Target, an ACT domain-containing protein from a Gemmatimonadota bacterium: MSVPMAYALSLHVDQDLLALGRAIGELRRRNLKVSAITLGPGADAGQARLTVIVDADEGTVEMAMRKLLKVSGVRGAMRELQ

Starting antibody Fv, heavy and light chains: VH: QVQLQESGPGLVKPSETLSLTCTVSGGSKNFRYQSWGWIRQPPGKGLEWIGSIRVLRGTYYNPSLKSRVTISVDTSKNQFSLKMNSMTAADTAVYYCARINYVLLLGDEPTPEPVFRYWGQGTLVTVSS VL: QSALTQPPSVSGAPGQRVAISCTGSSANPLGDAFVHWYQQLPRTAPKLLIYGGSFRLSGVPDRFSGSQSGTSASLVITGLQPEDEADYFCQSSDLSTNSQVFGTGTKVTVL

Co-folded model of the target and the binder:
Amino acid sequence: MSVPMAYALSLHVDQDLLALGRAIGELRRRNLKVSAITLGPGADAGQARLTVIVDADEGTVEMAMRKLLKVSGVRGAMRELQ
Amino acid sequence: QVQLQESGPGLVKPSETLSLTCTVSGGSKNFRYQSWGWIRQPPGKGLEWIGSIRVLRGTYYNPSLKSRVTISVDTSKNQFSLKMNSMTAADTAVYYCARINYVLLLGDEPTPEPVFRYWGQGTLVTVSS
Amino acid sequence: QSALTQPPSVSGAPGQRVAISCTGSSANPLGDAFVHWYQQLPRTAPKLLIYGGSFRLSGVPDRFSGSQSGTSASLVITGLQPEDEADYFCQSSDLSTNSQVFGTGTKVTVL
């Protein structure tokens, strides 16, 4: 039924180490298989883009996105099947 | 990386059926799990969404076109297709295929929203007698 | 069905600021979903610039910014450049039907 695939998750996070740490911590708590993490400038001042390549099925990725949005400082997420 | 290419006839007679195919190459090897869309643009005018397919979830159509549109997928050929019946001059447009990404944003009850991330180059379809 | 309303055209000199509005109609009011923005250079396909009202895609210059409030959204280009001359479209969803609606389009002219 569920097939693991590589997804790029692009997260929009407040530009501070606590917000970034909380986002990475949530990925860790989910035990997601992560192959890459990239940090870049965000859309607005005070924001960053955190891009994470995860190996999981679509349902697991959707749940992870919903949990990440509940983390203080996470504003939005886009997923792209690789 | 991912490349989409529309193909089909450039000229269709009134009342006949348009058939277009989008061939997908490069990028992801997971064609059957992606989401796909068709969008058209009459010359000099704006974009109109025709429909979208999420292979394991269903097909969604513009309500104004729904009665005469079918979108289908051939996973063995990495292709998806548009069929539009009863063509008229008003259907003359550039037709685009696109691949869809999903975004999830803060809100009371957030729902994933589609965006058209990758587009084909478009193909002009003229409806003329 | 109905398109989202955008001004037909806006213009500015290089280095200036232009703004493009995207508003719902009585048939398609904004406020249930976010607005996404596309740039269409002459004789090319549209490309996604901004999603979720304000989030720039990687590689999009920071002179492009978006915002969304209530029944309207806005795309702003500061430091206008000649290569910004293009058509710009907003897009949003009717979440109850999974329908996609594009704006009427705005031609940006660089003077």

The site spans the target's strand from Arg75 to Leu81, neighboring strand residues such as Met5 and His12, a helix face from Glu58 to Lys70, and nearby loops. Residues are numbered sequentially along each chain, not by an antibody scheme. All structures and outcomes here are computed, and none is measured. The starting design serves as the first lead.

## Trial 1

Heavy-chain Tyr102→Ser, in CDR-H3, gives a far poorer predicted binder. Serine keeps the backbone hydrogen bond to target Arg79 but loses the ring's packing against that residue. Elsewhere, salt bridges rearrange and heavy-chain Gln34 loses its bond to target Leu81. Backbone pairing alone appears insufficient here.

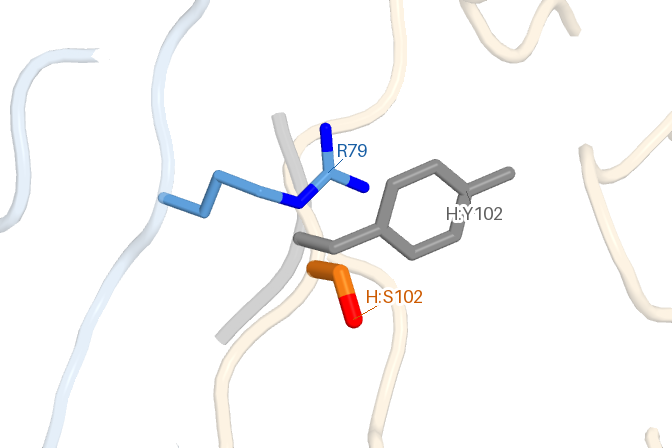
Heavy-chain Tyr102→Ser beside target Arg79, with the old side chain gray, the new one orange and target residues blue. Only one of the repeated predictions is pictured each time, with dashes for its possible hydrogen bonds; a bond that most other predictions lack is treated as absent in the text.

## Trial 2

Together, heavy-chain Ser28→Lys and Asn101→Leu rank far worse than the current lead. Ser28 in CDR-H1 hydrogen-bonds to the backbone of target Gln82, while Asn101 in CDR-H3 lies against target Met78 and Glu80 and hydrogen-bonds to the latter. Leucine cannot supply that bond, but the variant has no reliable modelled placement, and neither swap can be blamed alone.

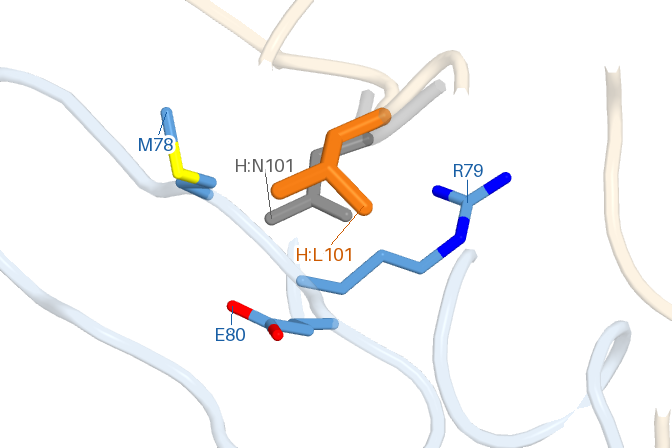
Heavy-chain Asn101→Leu with target Met78, Arg79 and Glu80.

## Trial 3

Light-chain Phe55→Asn, in CDR-L2, is predicted to be very damaging. Phenylalanine rests against target His12 and Arg75, whereas asparagine retains only His12. Heavy-chain Leu106 also loses its backbone bond to Arg75, suggesting that the broad ring helps hold this end of the target strand against the antibody.

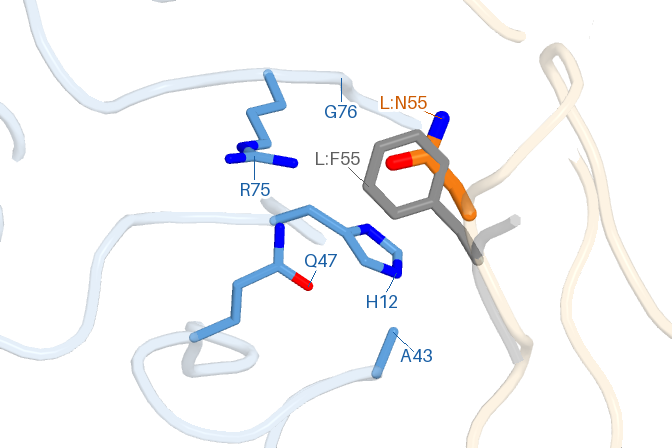
Light-chain Phe55→Asn among target His12, Ala43, Gln47, Arg75 and Gly76.

## Trial 4

The heavy-chain swap Tyr118→Ile is computed to be unfavorable. At the end of CDR-H3, tyrosine both touches and hydrogen-bonds to target Glu80. Isoleucine, shorter and without a hydroxyl, makes no lasting contact. Heavy-chain Arg99 gains packing against Glu80, apparently too little to compensate.

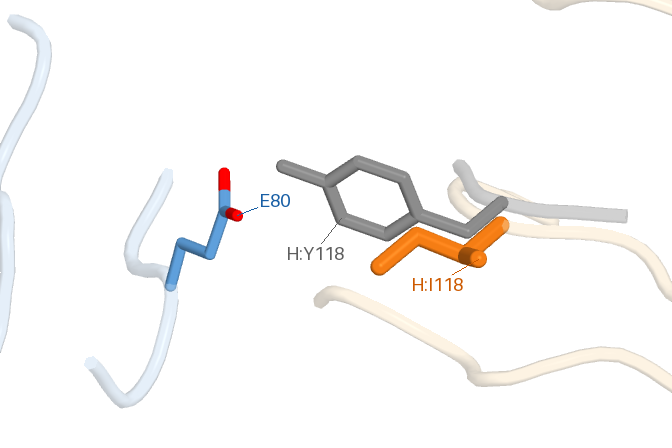
Heavy-chain Tyr118→Ile near target Glu80.

## Trial 5

With heavy-chain Pro112→Arg, the design is far less likely to bind, by the model. This CDR-H3 proline only grazes target Glu62 and Arg66, and the variant cannot be placed with confidence. Such light contacts do not explain the loss. Proline may brace the loop, or arginine may be repelled by Arg66.

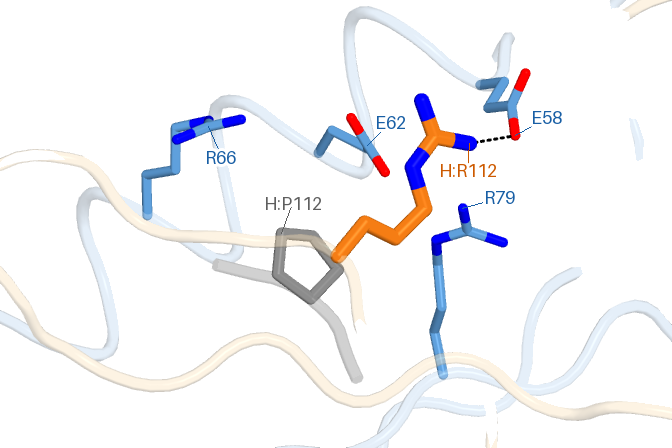
Heavy-chain Pro112→Arg with target Glu58, Glu62, Arg66 and Arg79.

## Trial 6

Heavy-chain Ser35→Tyr and Leu105→Ile together make a better predicted binder, and both enter the current lead. In CDR-H1, Ser35 has no stable target contact, but tyrosine reaches target Glu58, lying against it and donating a hydrogen bond. Either residue at CDR-H3 position 105 merely brushes target Leu69, Arg75 and Gly76. A like-charge approach between heavy-chain Arg54 and target Arg79 also disappears. The tyrosine is the likelier contributor, though neither swap is tested alone.

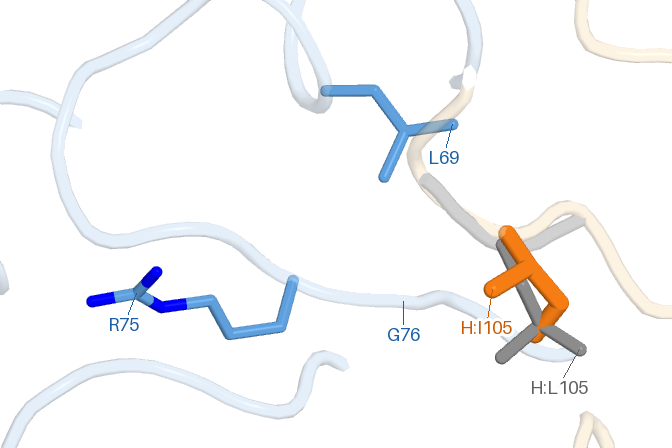
Heavy-chain Leu105→Ile beside target Leu69, Arg75 and Gly76.

## Trial 7

Light-chain Tyr51→Asp ranks far worse. This framework tyrosine hydrogen-bonds to target His12 and sits against target Met78, and the aspartate variant yields no trustworthy pose. A short, charged side chain probably cannot bridge the two residues and is a poor neighbor for methionine.

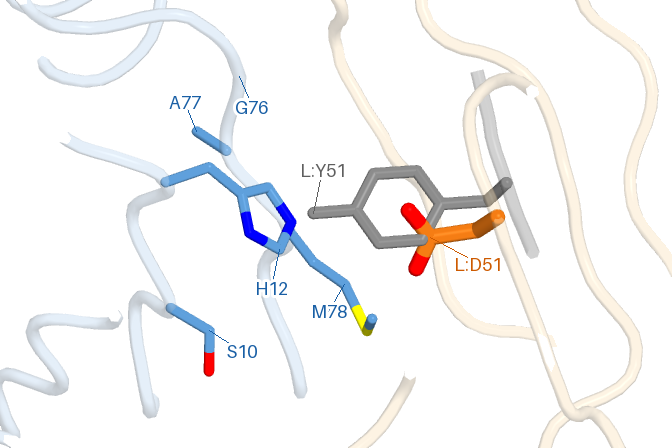
Light-chain Tyr51→Asp with target Ser10, His12, Gly76, Ala77 and Met78.

## Trial 8

Combining heavy-chain Tyr33→Thr with light-chain Phe55→Val is computed to be highly unfavorable. Tyr33 in CDR-H1 covers target Met5, and Phe55 covers target His12, Arg75 and Gly76. Both rings give way to small branched side chains, leaving the binding mode uncertain. Trial 3 makes the loss of Phe55 a plausible cause, but the share due to Tyr33 is unknown.

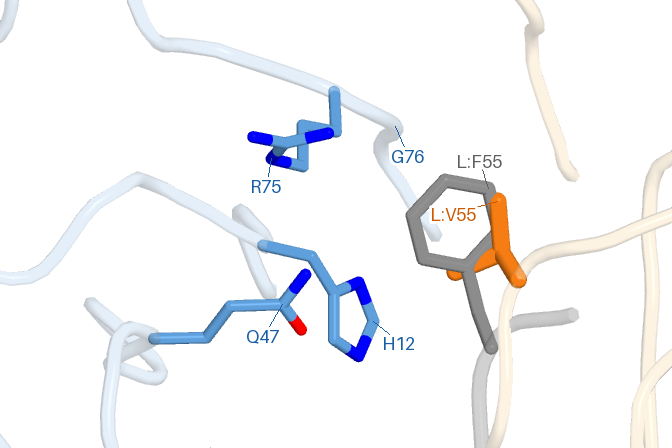
Light-chain Phe55→Val near target His12, Gln47, Arg75 and Gly76.

## Trial 9

Heavy-chain Leu106→Ala, in CDR-H3, is predicted to be advantageous and is carried forward. Alanine gives up packing against target Leu69 but still touches Arg75 and keeps the backbone bond to it. Light-chain Tyr51 gains packing and a hydrogen bond with target Ala77, and heavy-chain Arg117 now meets target Met78. Less bulk may let the antibody settle more closely along the strand.

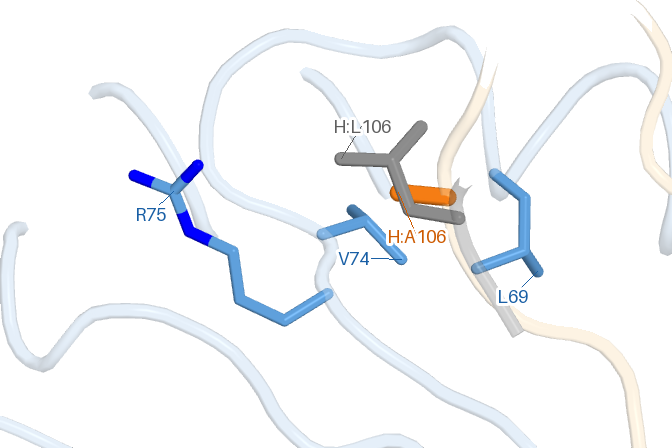
Heavy-chain Leu106→Ala with target Leu69, Val74 and Arg75.

## Trial 10

Heavy-chain Arg99→Lys is predicted to be tolerated, with no real gain, so arginine stays. Its salt bridge from CDR-H3 to target Glu80 gives way to glancing contacts with Glu80 and Leu81. The bridge seems dispensable, perhaps because the charge remains nearby and heavy-chain Asn101 and Tyr118 also engage Glu80.

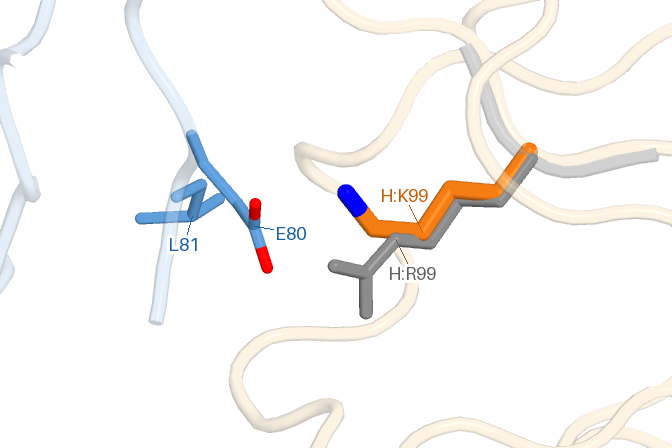
Heavy-chain Arg99→Lys near target Glu80 and Leu81.

## Trial 11

A far poorer predicted binder results from heavy-chain Val103→Leu. This CDR-H3 valine fits against target Met78, while leucine only skims Ala77 and Met78. Heavy-chain Tyr102, Pro112 and Arg117 lose packing too, although Arg117 gains a salt bridge to target Glu80. Valine's compact, beta-branched shape suits an extended strand, and the longer leucine may unseat the loop.

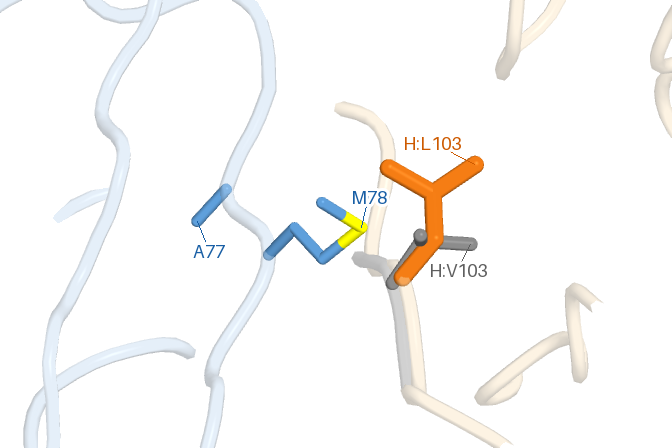
Heavy-chain Val103→Leu beside target Ala77 and Met78.

## Trial 12

After heavy-chain Arg117→Lys, in CDR-H3, the design ranks about level with the current lead, which is kept. Lysine preserves the contact with target Met78 and adds a salt bridge to Glu80. Heavy-chain Asn101 trades its packing on Glu80 for a hydrogen bond to the target Arg79 backbone. Either long, positive side chain seems adequate.

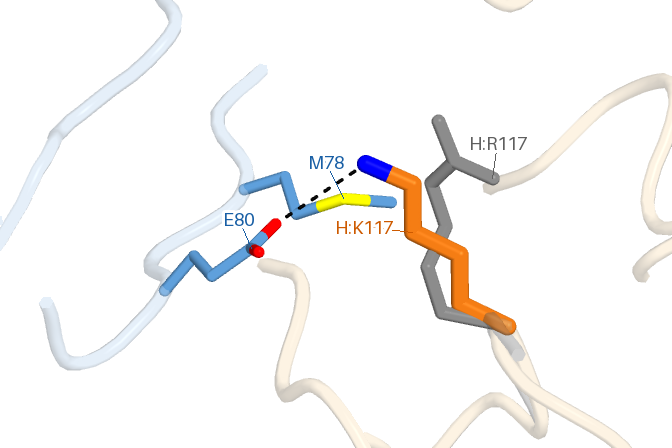
Heavy-chain Arg117→Lys with target Met78 and Glu80.

## Trial 13

Light-chain Arg56→Lys is computed to be neutral and is not adopted. This CDR-L2 position keeps its salt bridge to target Asp44, its packing against Ala43 and its backbone bond to His12. Hydrogen bonds to target Ala43 and Arg49 are lost, while the heavy chain gains contacts with target Val3 and Lys70. Charge and reach may matter more here than arginine's extra bonding capacity.

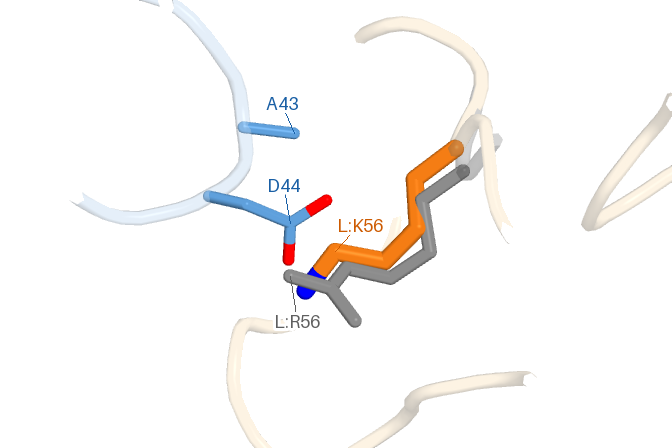
Light-chain Arg56→Lys beside target Ala43 and Asp44.

## Trial 14

By the model, light-chain Phe55→Lys makes binding much less likely. With the ring over target His12, Arg75 and Gly76 gone, no dependable pose emerges. Lysine could be repelled by Arg75, but uncharged asparagine also fares badly, so the missing flat, nonpolar surface is the more general explanation.

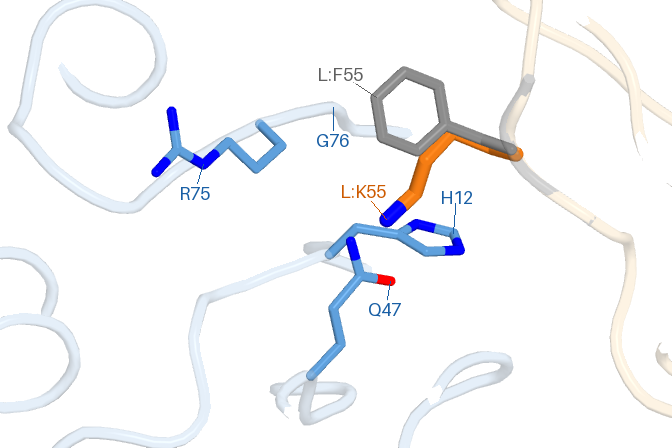
Light-chain Phe55→Lys, laid onto the earlier design's pose, with target His12, Gln47, Arg75 and Gly76.

## Trial 15

Heavy-chain Ser28→Gly leaves predicted binding essentially unchanged, and serine remains. In the current lead it only brushes target Gln82, and glycine makes no persistent contact. This side chain appears to add little, which casts suspicion on Asn101→Leu in trial 2 without clearing the bulkier Lys28.

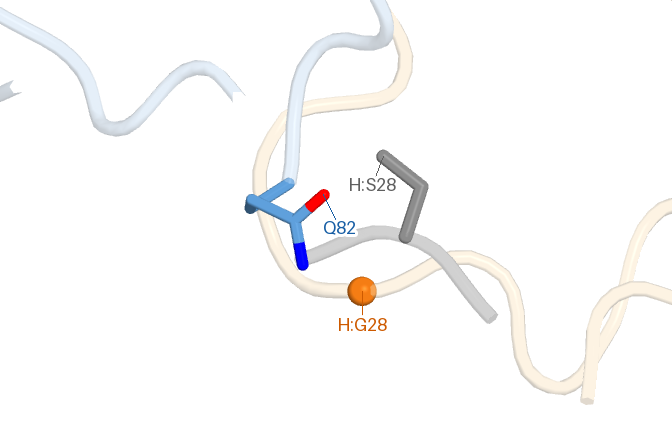
Heavy-chain Ser28→Gly near target Gln82.

## Trial 16

Heavy-chain Tyr102→Phe ranks better and joins the current lead. Phenylalanine keeps both the backbone bond and the packing with target Arg79, so the contacts do not explain the gain. Set beside serine in trial 1, it suggests that the ring is what counts, an aromatic face being a good partner for arginine, and that the hydroxyl is unnecessary.

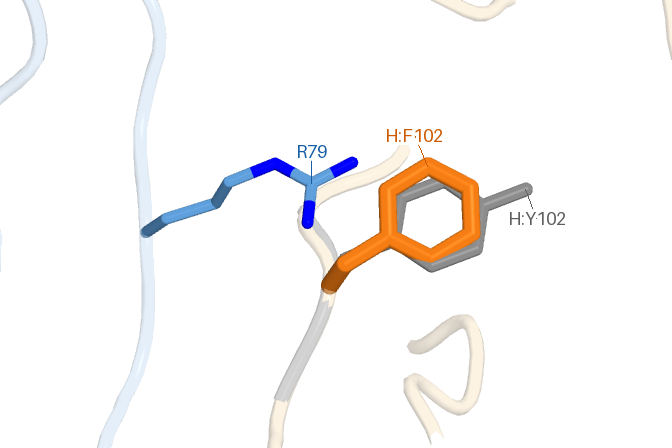
Heavy-chain Tyr102→Phe beside target Arg79.

## Trial 17

Heavy-chain Ile105→Glu is predicted to be damaging. Both residues make only faint contact with target Leu69, Arg75 and Gly76. Heavy-chain Gly107 gains a backbone bond to Leu69, but heavy-chain Tyr35 lets go of target Glu58 and Val103 loses its packing against Met78. Glutamate forms no salt bridge with Arg75, and its cost may come from shifting the loop.

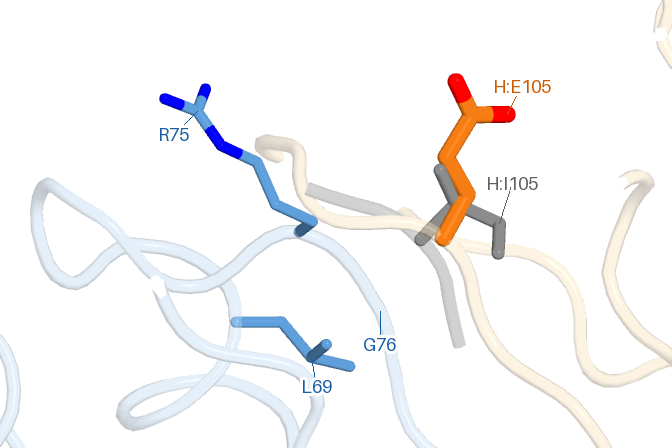
Heavy-chain Ile105→Glu with target Leu69, Arg75 and Gly76.

## Trial 18

Heavy-chain Lys29→His, in CDR-H1, ranks much the same as the current lead and is not retained. Either side chain just grazes target Gln82, as expected of a peripheral position. A new contact between light-chain Leu57 and target Met78 brings no clear benefit.

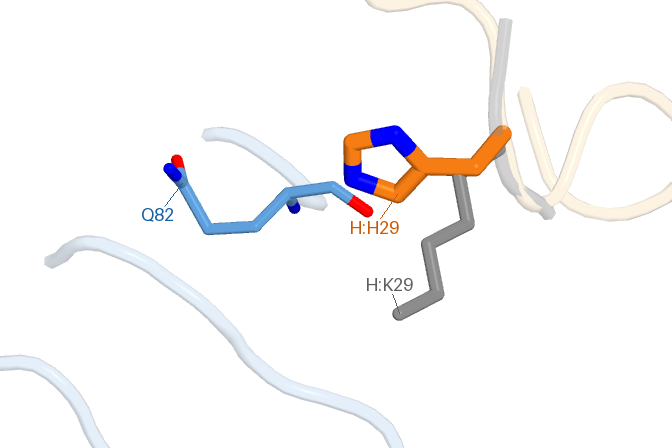
Heavy-chain Lys29→His near target Gln82.

## The final design

The best design overall is that of trial 16, carrying heavy-chain Ser35→Tyr, Tyr102→Phe, Leu105→Ile and Leu106→Ala. It is a far better predicted binder than the start, with a confidently modelled interface.

Final sequences: VH: QVQLQESGPGLVKPSETLSLTCTVSGGSKNFRYQYWGWIRQPPGKGLEWIGSIRVLRGTYYNPSLKSRVTISVDTSKNQFSLKMNSMTAADTAVYYCARINFVLIAGDEPTPEPVFRYWGQGTLVTVSS VL: QSALTQPPSVSGAPGQRVAISCTGSSANPLGDAFVHWYQQLPRTAPKLLIYGGSFRLSGVPDRFSGSQSGTSASLVITGLQPEDEADYFCQSSDLSTNSQVFGTGTKVTVL

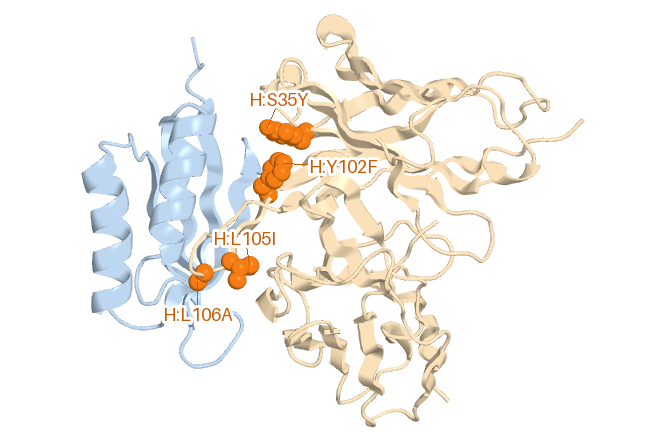
The whole final complex, with the target pale blue, the binder pale orange and side chains that differ from the start as orange spheres.

## What this target wants

The predictions favor a CDR-H3 that pairs with the target strand, with heavy-chain positions 102, 104 and 106 bonding backbone to backbone with target Arg79, Ala77 and Arg75. Along the heavy chain, they favor phenylalanine at 102, compact valine at 103, a nonpolar residue at 105, small alanine at 106 and proline at 112. Heavy-chain Leu104, never varied, lies against target Met65, Arg66 and Leu69.

Around this core, the model prefers aromatic rings: light-chain Phe55 over target His12 and Arg75, light-chain Tyr51 between His12 and Met78, heavy-chain Tyr118 at Glu80 and probably heavy-chain Tyr35 at Glu58. Arginine and lysine serve about equally at heavy-chain 99 and 117 and light-chain 56, and heavy-chain 28 and 29 each tolerate a change.

The predictions argue against replacing the contacting rings with non-aromatic side chains, enlarging heavy-chain 103, or putting glutamate at heavy-chain 105 or arginine at 112. Heavy-chain Asn101 and Tyr33 are safest kept, although each is changed only as part of a pair.